# Substitutions in a nanobody against a Xanthomonadaceae transcriptional regulator

The site on this Xanthomonadaceae transcriptional regulator posed a problem of mixed chemistry. Its largely helical surface placed prolines, isoleucines and aromatic rings beside acidic and basic side chains, so a binder had to cover nonpolar surface while leaving the charges solvated or paired.

Target sequence: MKALDLAIEIAQGPAALARALGIKPPSIFGWYARKRIPAERCAAIEAATGVPRHALRPDIFPVPSLRGGVAGGSAIEAPPVQPSDPVTSKPI

Starting nanobody (VHH): QLQLVESGGGLVQAGGSLRLSCTASGSTADMGWFRQGPGKEREFVAYINWSGSEIYYADSVKGRFTISRDNAKNTLYLQMNSLKSEDTAVYYCAAWGGLRGYLFVWGKGTRVTVSS

Predicted starting complex, target first:
Amino acid sequence: MKALDLAIEIAQGPAALARALGIKPPSIFGWYARKRIPAERCAAIEAATGVPRHALRPDIFPVPSLRGGVAGGSAIEAPPVQPSDPVTSKPI
Amino acid sequence: QLQLVESGGGLVQAGGSLRLSCTASGSTADMGWFRQGPGKEREFVAYINWSGSEIYYADSVKGRFTISRDNAKNTLYLQMNSLKSEDTAVYYCAAWGGLRGYLFVWGKGTRVTVSS
């Protein structure tokens, strides 16, 4: 799930990733509950964020080279600027 | 590190009501409730974004459960009305952290038992 954490960070929040994928935020919650990203979503996540599908589902997608490592921990610990509620957070 | 602690679980008769709370040790972004019934996988119950402008419910709880949050207290709530035996489960709070890169965290869970 670390690859999904990175994808959410790149997209600037779970709601922003959901919008980029054309899905609703509860779907992403469900992936964490099952500890599994649907294989059919991996290509769209890669297209939206650049996070490779073999990092999202290494059990399904082979690494393109002999490199077998998982990307290290987050190098970015900066606070988010609250992108989960963007300029529309108070529409009323 | 962000920690989530649920409370408010217990034994309640069918048709009754219960309010769950989840207190976060720090700032949170999107939050939600999940539950795991006996012999079942953990399932989605409810979702709320930081401002409360986006809310979603599982079909099985729509009209009976209400999610809310108090950002000043770092607390998430689930008001459960018209409880049924199939609502018996361990209820889990879940959140993304509001700081430091949106880390996803589960709470320890609180048990709800609905008796007839």
């Amino acid at each position: 799930m670390k690859a999904l954490d990175l994808a959410i960070e790149i997209a600037q929040g779970p709601a922003a990733l959901a919008r980029a994928l054309g899905i609703k935020p509860p779907s992403i919650f469900g992936w964490y509950a099952r500890k599994r990203i649907p294989a059919e979503r991996c290509a769209a996540i890669e297209a939206a964020t650049g996070v490779p599908r073999h990092a999202l589902r290494p059990d399904i997608f082979p690494v393109p080279s002999l490199r077998g490592g998982v990307a290290g921990g987050s190098a970015i610990e900066a606070p988010p600027v609250q992108p989960s509620d963007p300029v529309t957070s108070k529409p009323i | 590190q962000l920690q989530l602690v649920e409370s408010g679980g217990g034994l309640v008769q069918a048709g009754g009501s219960l309010r769950l709370s989840c207190t976060a040790s720090g700032s949170t972004a999107d939050m939600g409730w999940f539950r795991q019934g006996p012999g079942k996988e953990r399932e989605f119950v409810a979702y709320i974004n930081w401002s409360g402008s986006e809310i979603y419910y599982a079909d099985s709880v729509k009209g009976r459960f209400t999610i809310s949050r108090d950002n000043a207290k770092n607390t998430l709530y689930l008001q459960m009305n018209s409880l049924k035996s199939e609502d018996t489960a361990v209820y889990y709070c879940a959140a993304w952290g509001g700081l430091r890169g949106y880390l996803f965290v589960w709470g320890k869970g609180t048990r709800v038992t609905v008796s007839s």

All structures and binding outcomes were computational estimates, and none was measured. Residues were numbered sequentially along each chain rather than by an antibody convention.

In the starting model, binder F44, Y47 and Y56 covered the target's K24–P26 segment. Binder F34, W96, F104 and W106 gathered around target F29, Y32 and A33, while binder D30 and Y102 met target P14. Each variant was made from, and compared with, the best design up to that point, called the working design.

## A29V

With A29V, the binder was predicted to bind about as well as the starting design. This alanine, in the first complementarity-determining region (CDR1), had no stable contact with the target, and the larger valine only grazed target P14. Binder Y102 meanwhile lost its packing against that proline. The substitution was not kept.

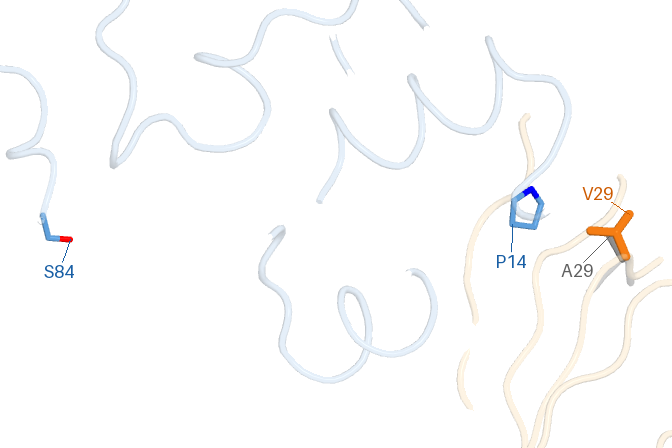
A29V is shown with target P14 and S84, with the old side chain in gray, the new one in orange and target residues in blue. The close-ups each come from a single predicted structure, whose polar contacts are dashed; the text counts only contacts that most of the models share.

## Y56D

Predicted affinity fell after Y56D. The tyrosine, at the edge of CDR2, had rested against target K24, P25 and P26, whereas the variant could not be placed reliably. The chance to pair aspartate with the lysine apparently did not compensate for removing a ring from the prolines. Y56 was retained.

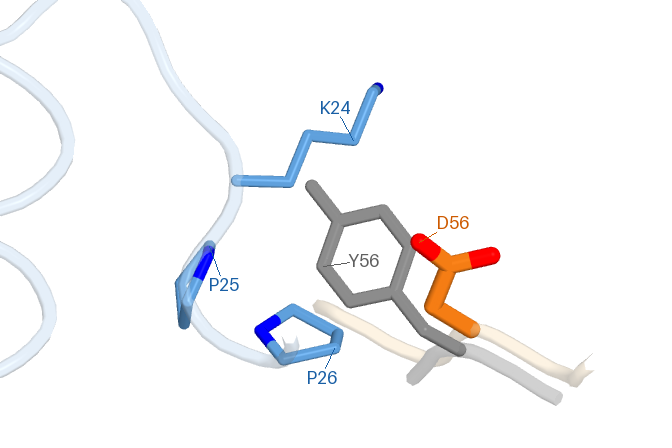
Y56D is shown with target K24, P25 and P26.

## A29L and Y56N

The binder was altered by A29L and Y56N, and its modelled grip loosened. No dependable pose emerged, and neither substitution was kept. Binder A29 had made no lasting contact, so the loss of Y56 from target K24–P26 was the likelier cause, although the two effects were not separated.

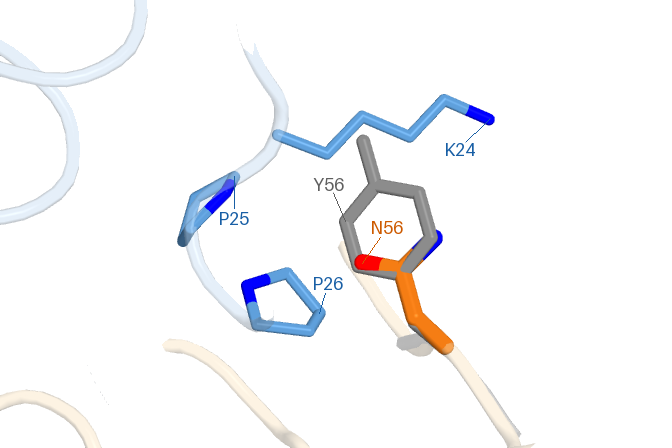
Y56N is shown with target K24, P25 and P26.

## W96F and G97Y

The variant with W96F and G97Y was predicted to outbind the working design by a wide margin. In CDR3, F96 preserved the tryptophan's contacts with target I8, P14, F29 and Y32 but no longer reached I28. Binder position 97 had no steady contact as either glycine or tyrosine. The pose shifted, bringing binder A94 against target F29 and taking binder Y102 off target Q12, G13 and P14.

The smaller ring may have let the surfaces settle together, or Y97 may have restrained the loop, and neither substitution could be credited alone. This variant became the working design.

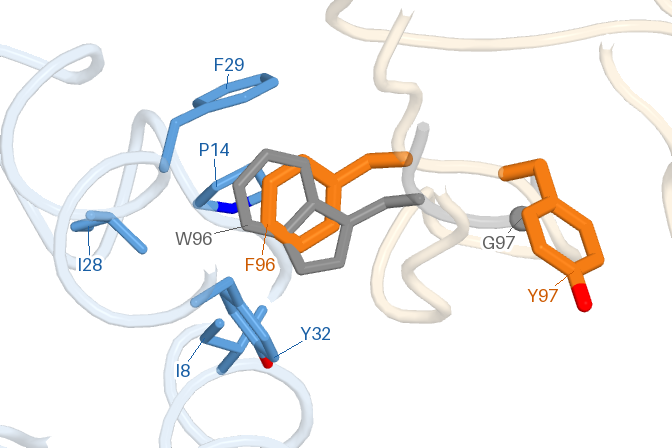
W96F and G97Y are shown with target I8, P14, I28, F29 and Y32.

## D30I and R100N

After D30I and R100N, the binder was expected to hold the target far more loosely. Binder D30 had lain against target P14 and F29, while R100 in CDR3 had only brushed target E9, Q12 and G13. The variant, which lacked both charges, had no reliable pose and was discarded.

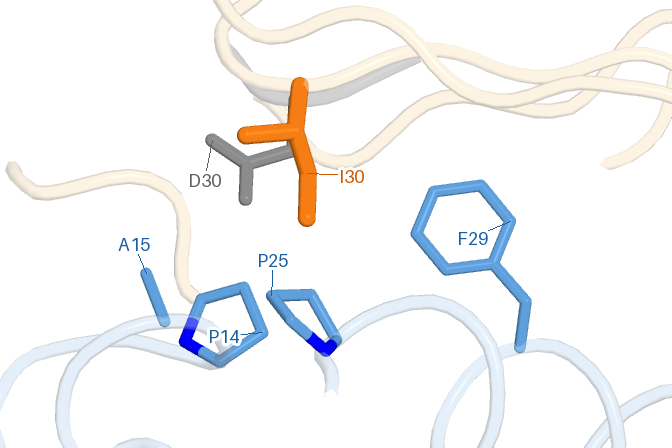
D30I is shown with target P14, A15, P25 and F29.

## R100N

When R100N was introduced alone, the predicted complex was about as tight as before. Asparagine still skimmed target Q12 and G13, though not E9. This tolerance pointed to D30I as the main liability in the preceding pair, perhaps because branched isoleucine fitted poorly where aspartate had sat. The working design kept R100.

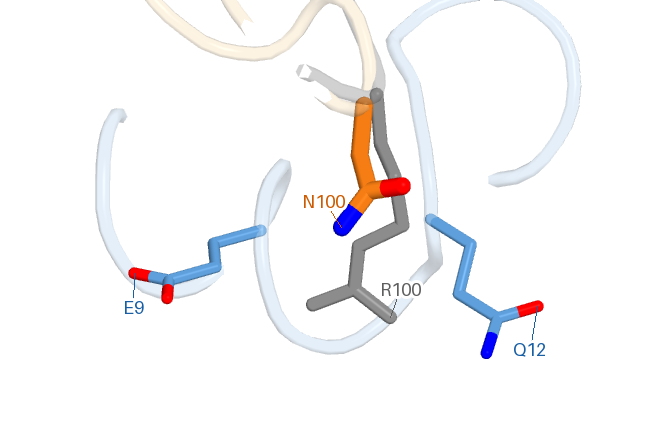
R100N is shown with target E9 and Q12.

## F96Y

F96Y made predicted binding much worse. Phenylalanine had sat among target I8, P14, F29 and Y32, and the tyrosine variant could not be positioned with confidence. Because the only addition was a hydroxyl, this largely nonpolar pocket probably lacked room or a hydrogen-bond partner for it. F96 stayed.

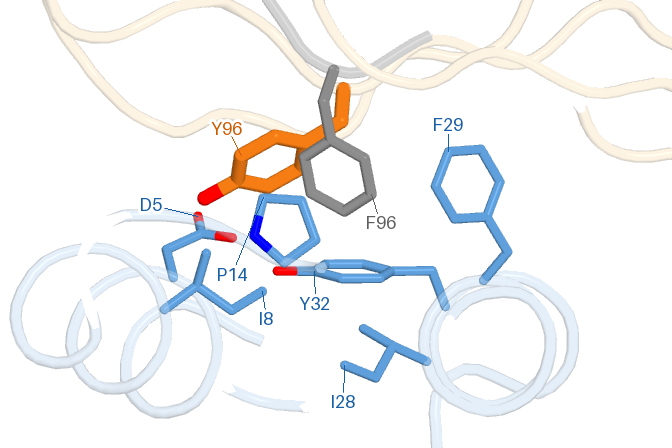
F96Y is shown with target D5, I8, P14, I28, F29 and Y32.

## Y47Q and F96W

Computed affinity dropped sharply after Y47Q and F96W. The first removed a ring from target P25, P26 and F29, and the second returned a bulkier one to the pocket formed by target I8, P14, F29 and Y32. Either could have contributed, and no trustworthy pose was available to show the new contacts. Both were dropped.

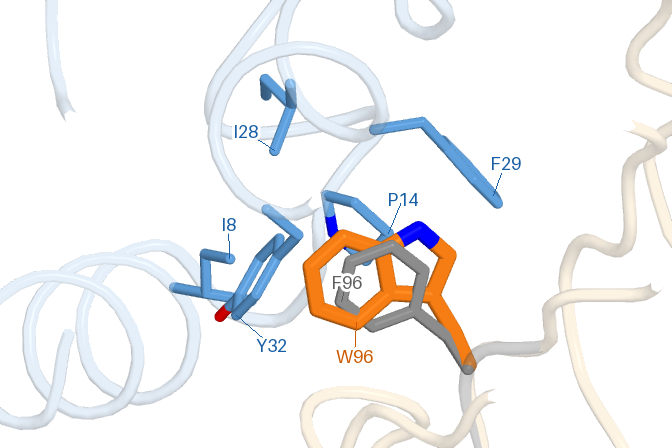
F96W is shown with target I8, P14, I28, F29 and Y32, with the variant laid onto the earlier design's pose.

## F104M

The binder received F104M, which loosened its predicted grip. Near the end of CDR3, methionine contacted target F29 and Y32 as phenylalanine had, but a flexible chain may have matched those rings less well. Elsewhere, binder D30 lost target P14, while binder Y102 gained packing against target Q12 and G13 and a hydrogen bond to the Q12 backbone. F104 was retained.

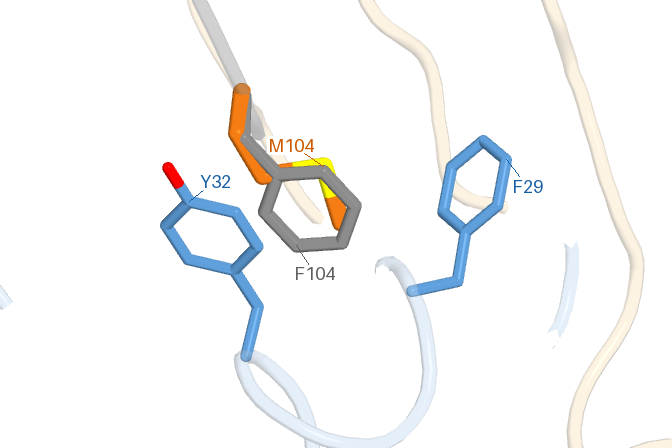
F104M is shown with target F29 and Y32, with the old binder laid onto the new pose.

## A29G and F96W

The variant with A29G and F96W underperformed the working design in predicted binding. Binder position 29 still made no regular contact, and tryptophan added target I28 to the neighbours of position 96. Binder Y102 gained contact with target Q12 and G13, including a hydrogen bond to the Q12 backbone, but binder D30 lost target P14 and F29. The larger ring may have disturbed nearby packing, or glycine may have made CDR1 more mobile. Neither was kept.

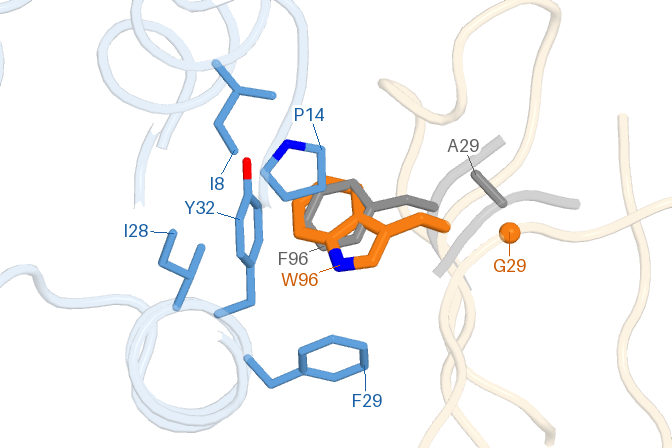
F96W and A29G are shown with target I8, P14, I28, F29 and Y32.

## Y102F

After Y102F, the binder was expected to hold the target about as tightly as the working design did. This CDR3 ring still lay against target I8 and E9 and now also met Q12 and G13. The hydroxyl therefore seemed dispensable in this background, but removing it brought no clear gain, and Y102 stayed.

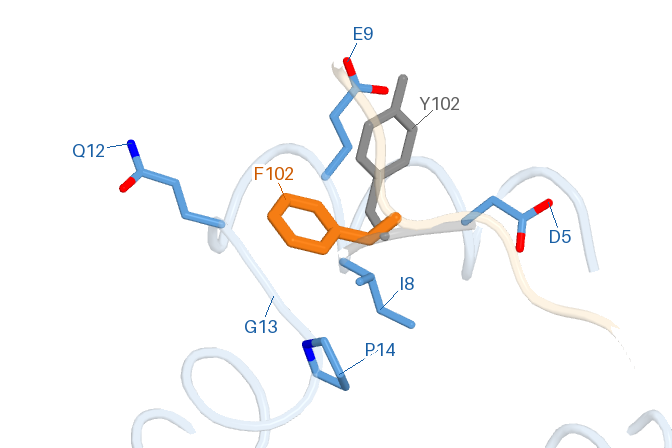
Y102F is shown with target D5, I8, E9, Q12, G13 and P14.

## D30N and Y56I

When D30N and Y56I were introduced, the modelled complex was far weaker. D30N neutralized the side chain beside target P14 and F29, and Y56I replaced the flat ring over target K24–P26 with a branched chain. With the pose uncertain and both positions changed, the loss could not be apportioned. The variant was set aside.

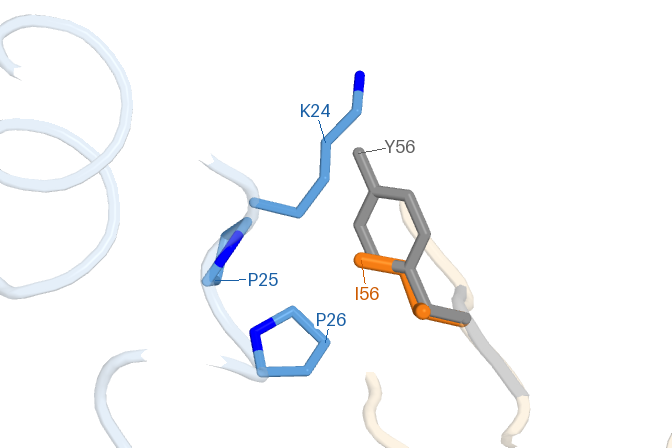
Y56I is shown with target K24, P25 and P26, with the variant laid onto the earlier design's pose.

## F104H

With F104H, the binder was predicted to bind far worse. Phenylalanine had packed against target F29 and Y32, whereas the histidine variant found no convincing placement. A smaller, more polar ring appeared to be a poor partner for this aromatic patch, and F104 remained.

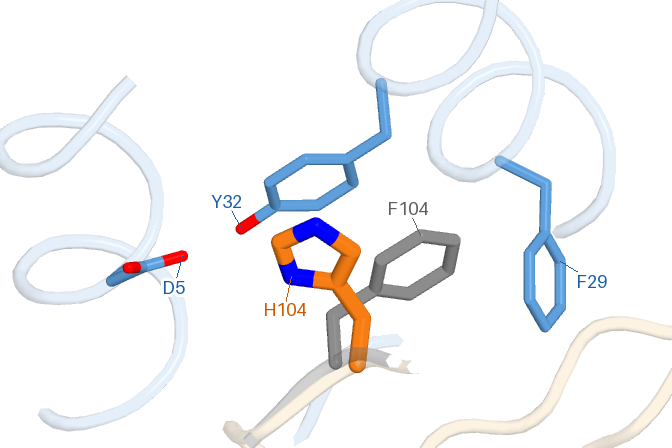
F104H is shown with target D5, F29 and Y32.

## G98R

Predicted affinity improved after G98R. Neither glycine nor arginine at this CDR3 position touched the target consistently. Binder Y102, however, gave up packing against target E9, gained target Q12 and G13, and hydrogen-bonded to the Q12 backbone. Similar gains had accompanied poorer variants, so they did not explain the result. A less flexible loop or attraction to acidic target residues was possible. G98R was carried forward.

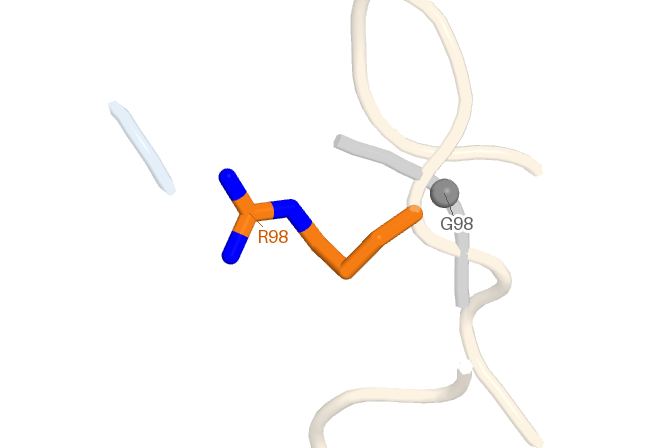
G98R is shown with no target residue close enough to be drawn.

## Y56F

The binder was altered by Y56F, and its computed grip stayed about the same. Phenylalanine covered target K24, P25 and P26 just as tyrosine had. Together with the losses in variants bearing aspartate, asparagine or isoleucine here, this suggested that the ring mattered more than its hydroxyl. The working design kept Y56.

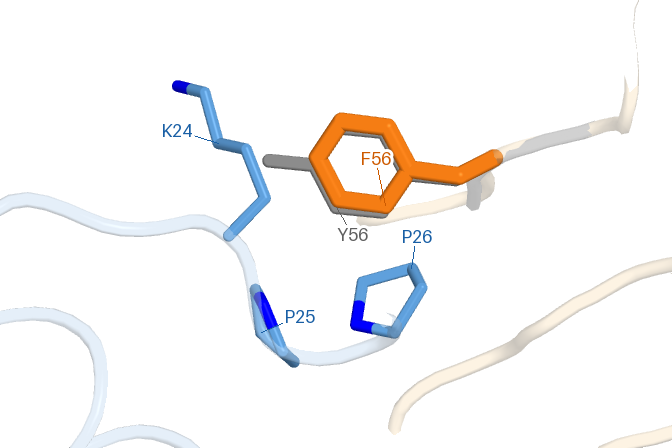
Y56F is shown with target K24, P25 and P26.

## F96W and L99G

The variant with F96W and L99G fell far short of the working design in predicted binding. Tryptophan again added target I28 to the existing contacts, binder R42 reached target A33, and binder position 99 had no persistent contact before or after. These contacts did not account for the loss, which might have reflected crowding by tryptophan or a slacker CDR3. Both substitutions were rejected.

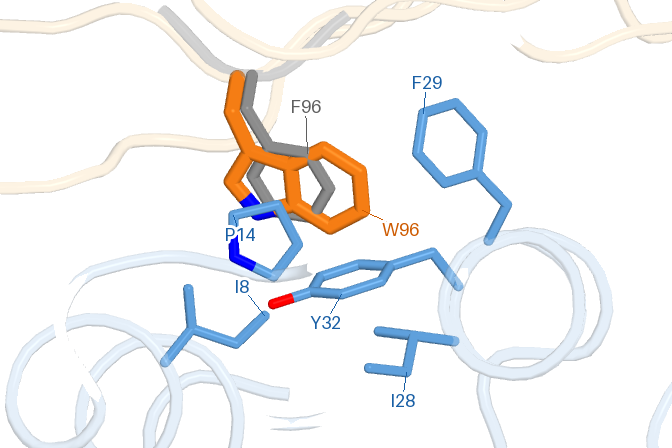
F96W is shown with target I8, P14, I28, F29 and Y32.

## F104M in the R98 background

After F104M, the binder carrying R98 was expected to hold the target more loosely than the working design did. Methionine retained the contacts with target F29 and Y32, this time with no changes elsewhere. That strengthened the inference that the phenyl ring itself suited this patch, and F104 was kept.

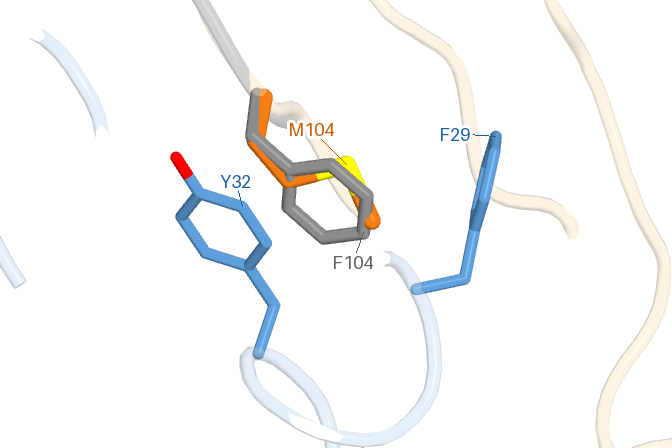
F104M is shown with target F29 and Y32.

## L103R

When L103R was introduced, the predicted complex was tighter. Neither side chain at this CDR3 position made a stable target contact. Binder Y102 lost its hydrogen bond to target Q12, and binder W106 lost target Y32, so the gain was not explained by those changes. Replacing a possibly exposed leucine with a positive charge in the vicinity of target D5 may have helped. L103R was carried forward.

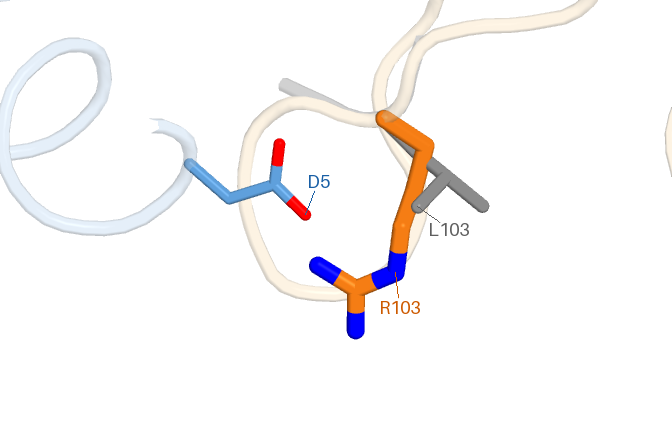
L103R is shown with target D5.

## The design with W96F, G97Y, G98R and L103R

Best design overall: QLQLVESGGGLVQAGGSLRLSCTASGSTADMGWFRQGPGKEREFVAYINWSGSEIYYADSVKGRFTISRDNAKNTLYLQMNSLKSEDTAVYYCAAFYRLRGYRFVWGKGTRVTVSS

This design was predicted to bind far better than the starting nanobody, and its interface was modelled with confidence. In this model, binder R98 formed a salt bridge with target E9 that had not been evident when the arginine was introduced. Binder Y102 also made a backbone hydrogen bond to that glutamate.

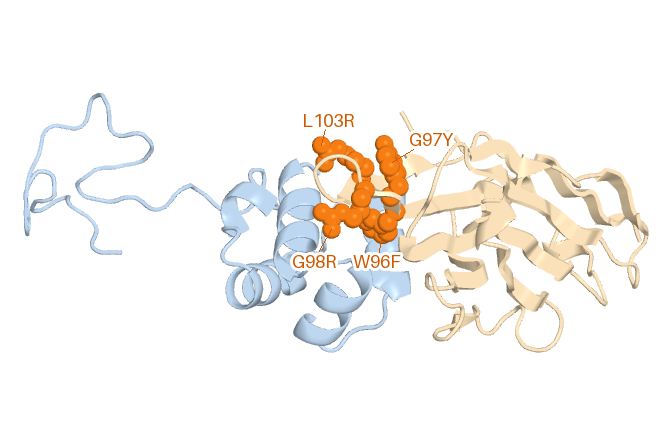
The whole final complex is shown with the target in pale blue, the binder in pale orange and the side chains that differ from the start as orange spheres.

## What the predictions favored

The predictions favored an aromatic binder surface over the target's prolines and rings. Phenylalanine was preferred at binder position 96, against target I8, P14, F29 and Y32, and at position 104, against target F29 and Y32. Tyrosine and phenylalanine served about equally at binder position 56, over target K24–P26, and at position 102, beside target I8 and E9. Binder D30, F34, F44, Y47, A94 and W106 completed the packing, although none was varied alone. At the periphery, arginine was favored at binder positions 98 and 103, plausibly complementing target E9 and D5.

The predictions argued against tyrosine at binder position 96, methionine or histidine at 104, and aspartate at 56. Restoring W96, replacing D30 or Y47, or placing asparagine or isoleucine at 56 also accompanied weaker predicted binding, though always alongside a second substitution. Extra contacts were not by themselves a reliable guide, and the models appeared to favor well-fitting rings at the centre with positive charge at the rim.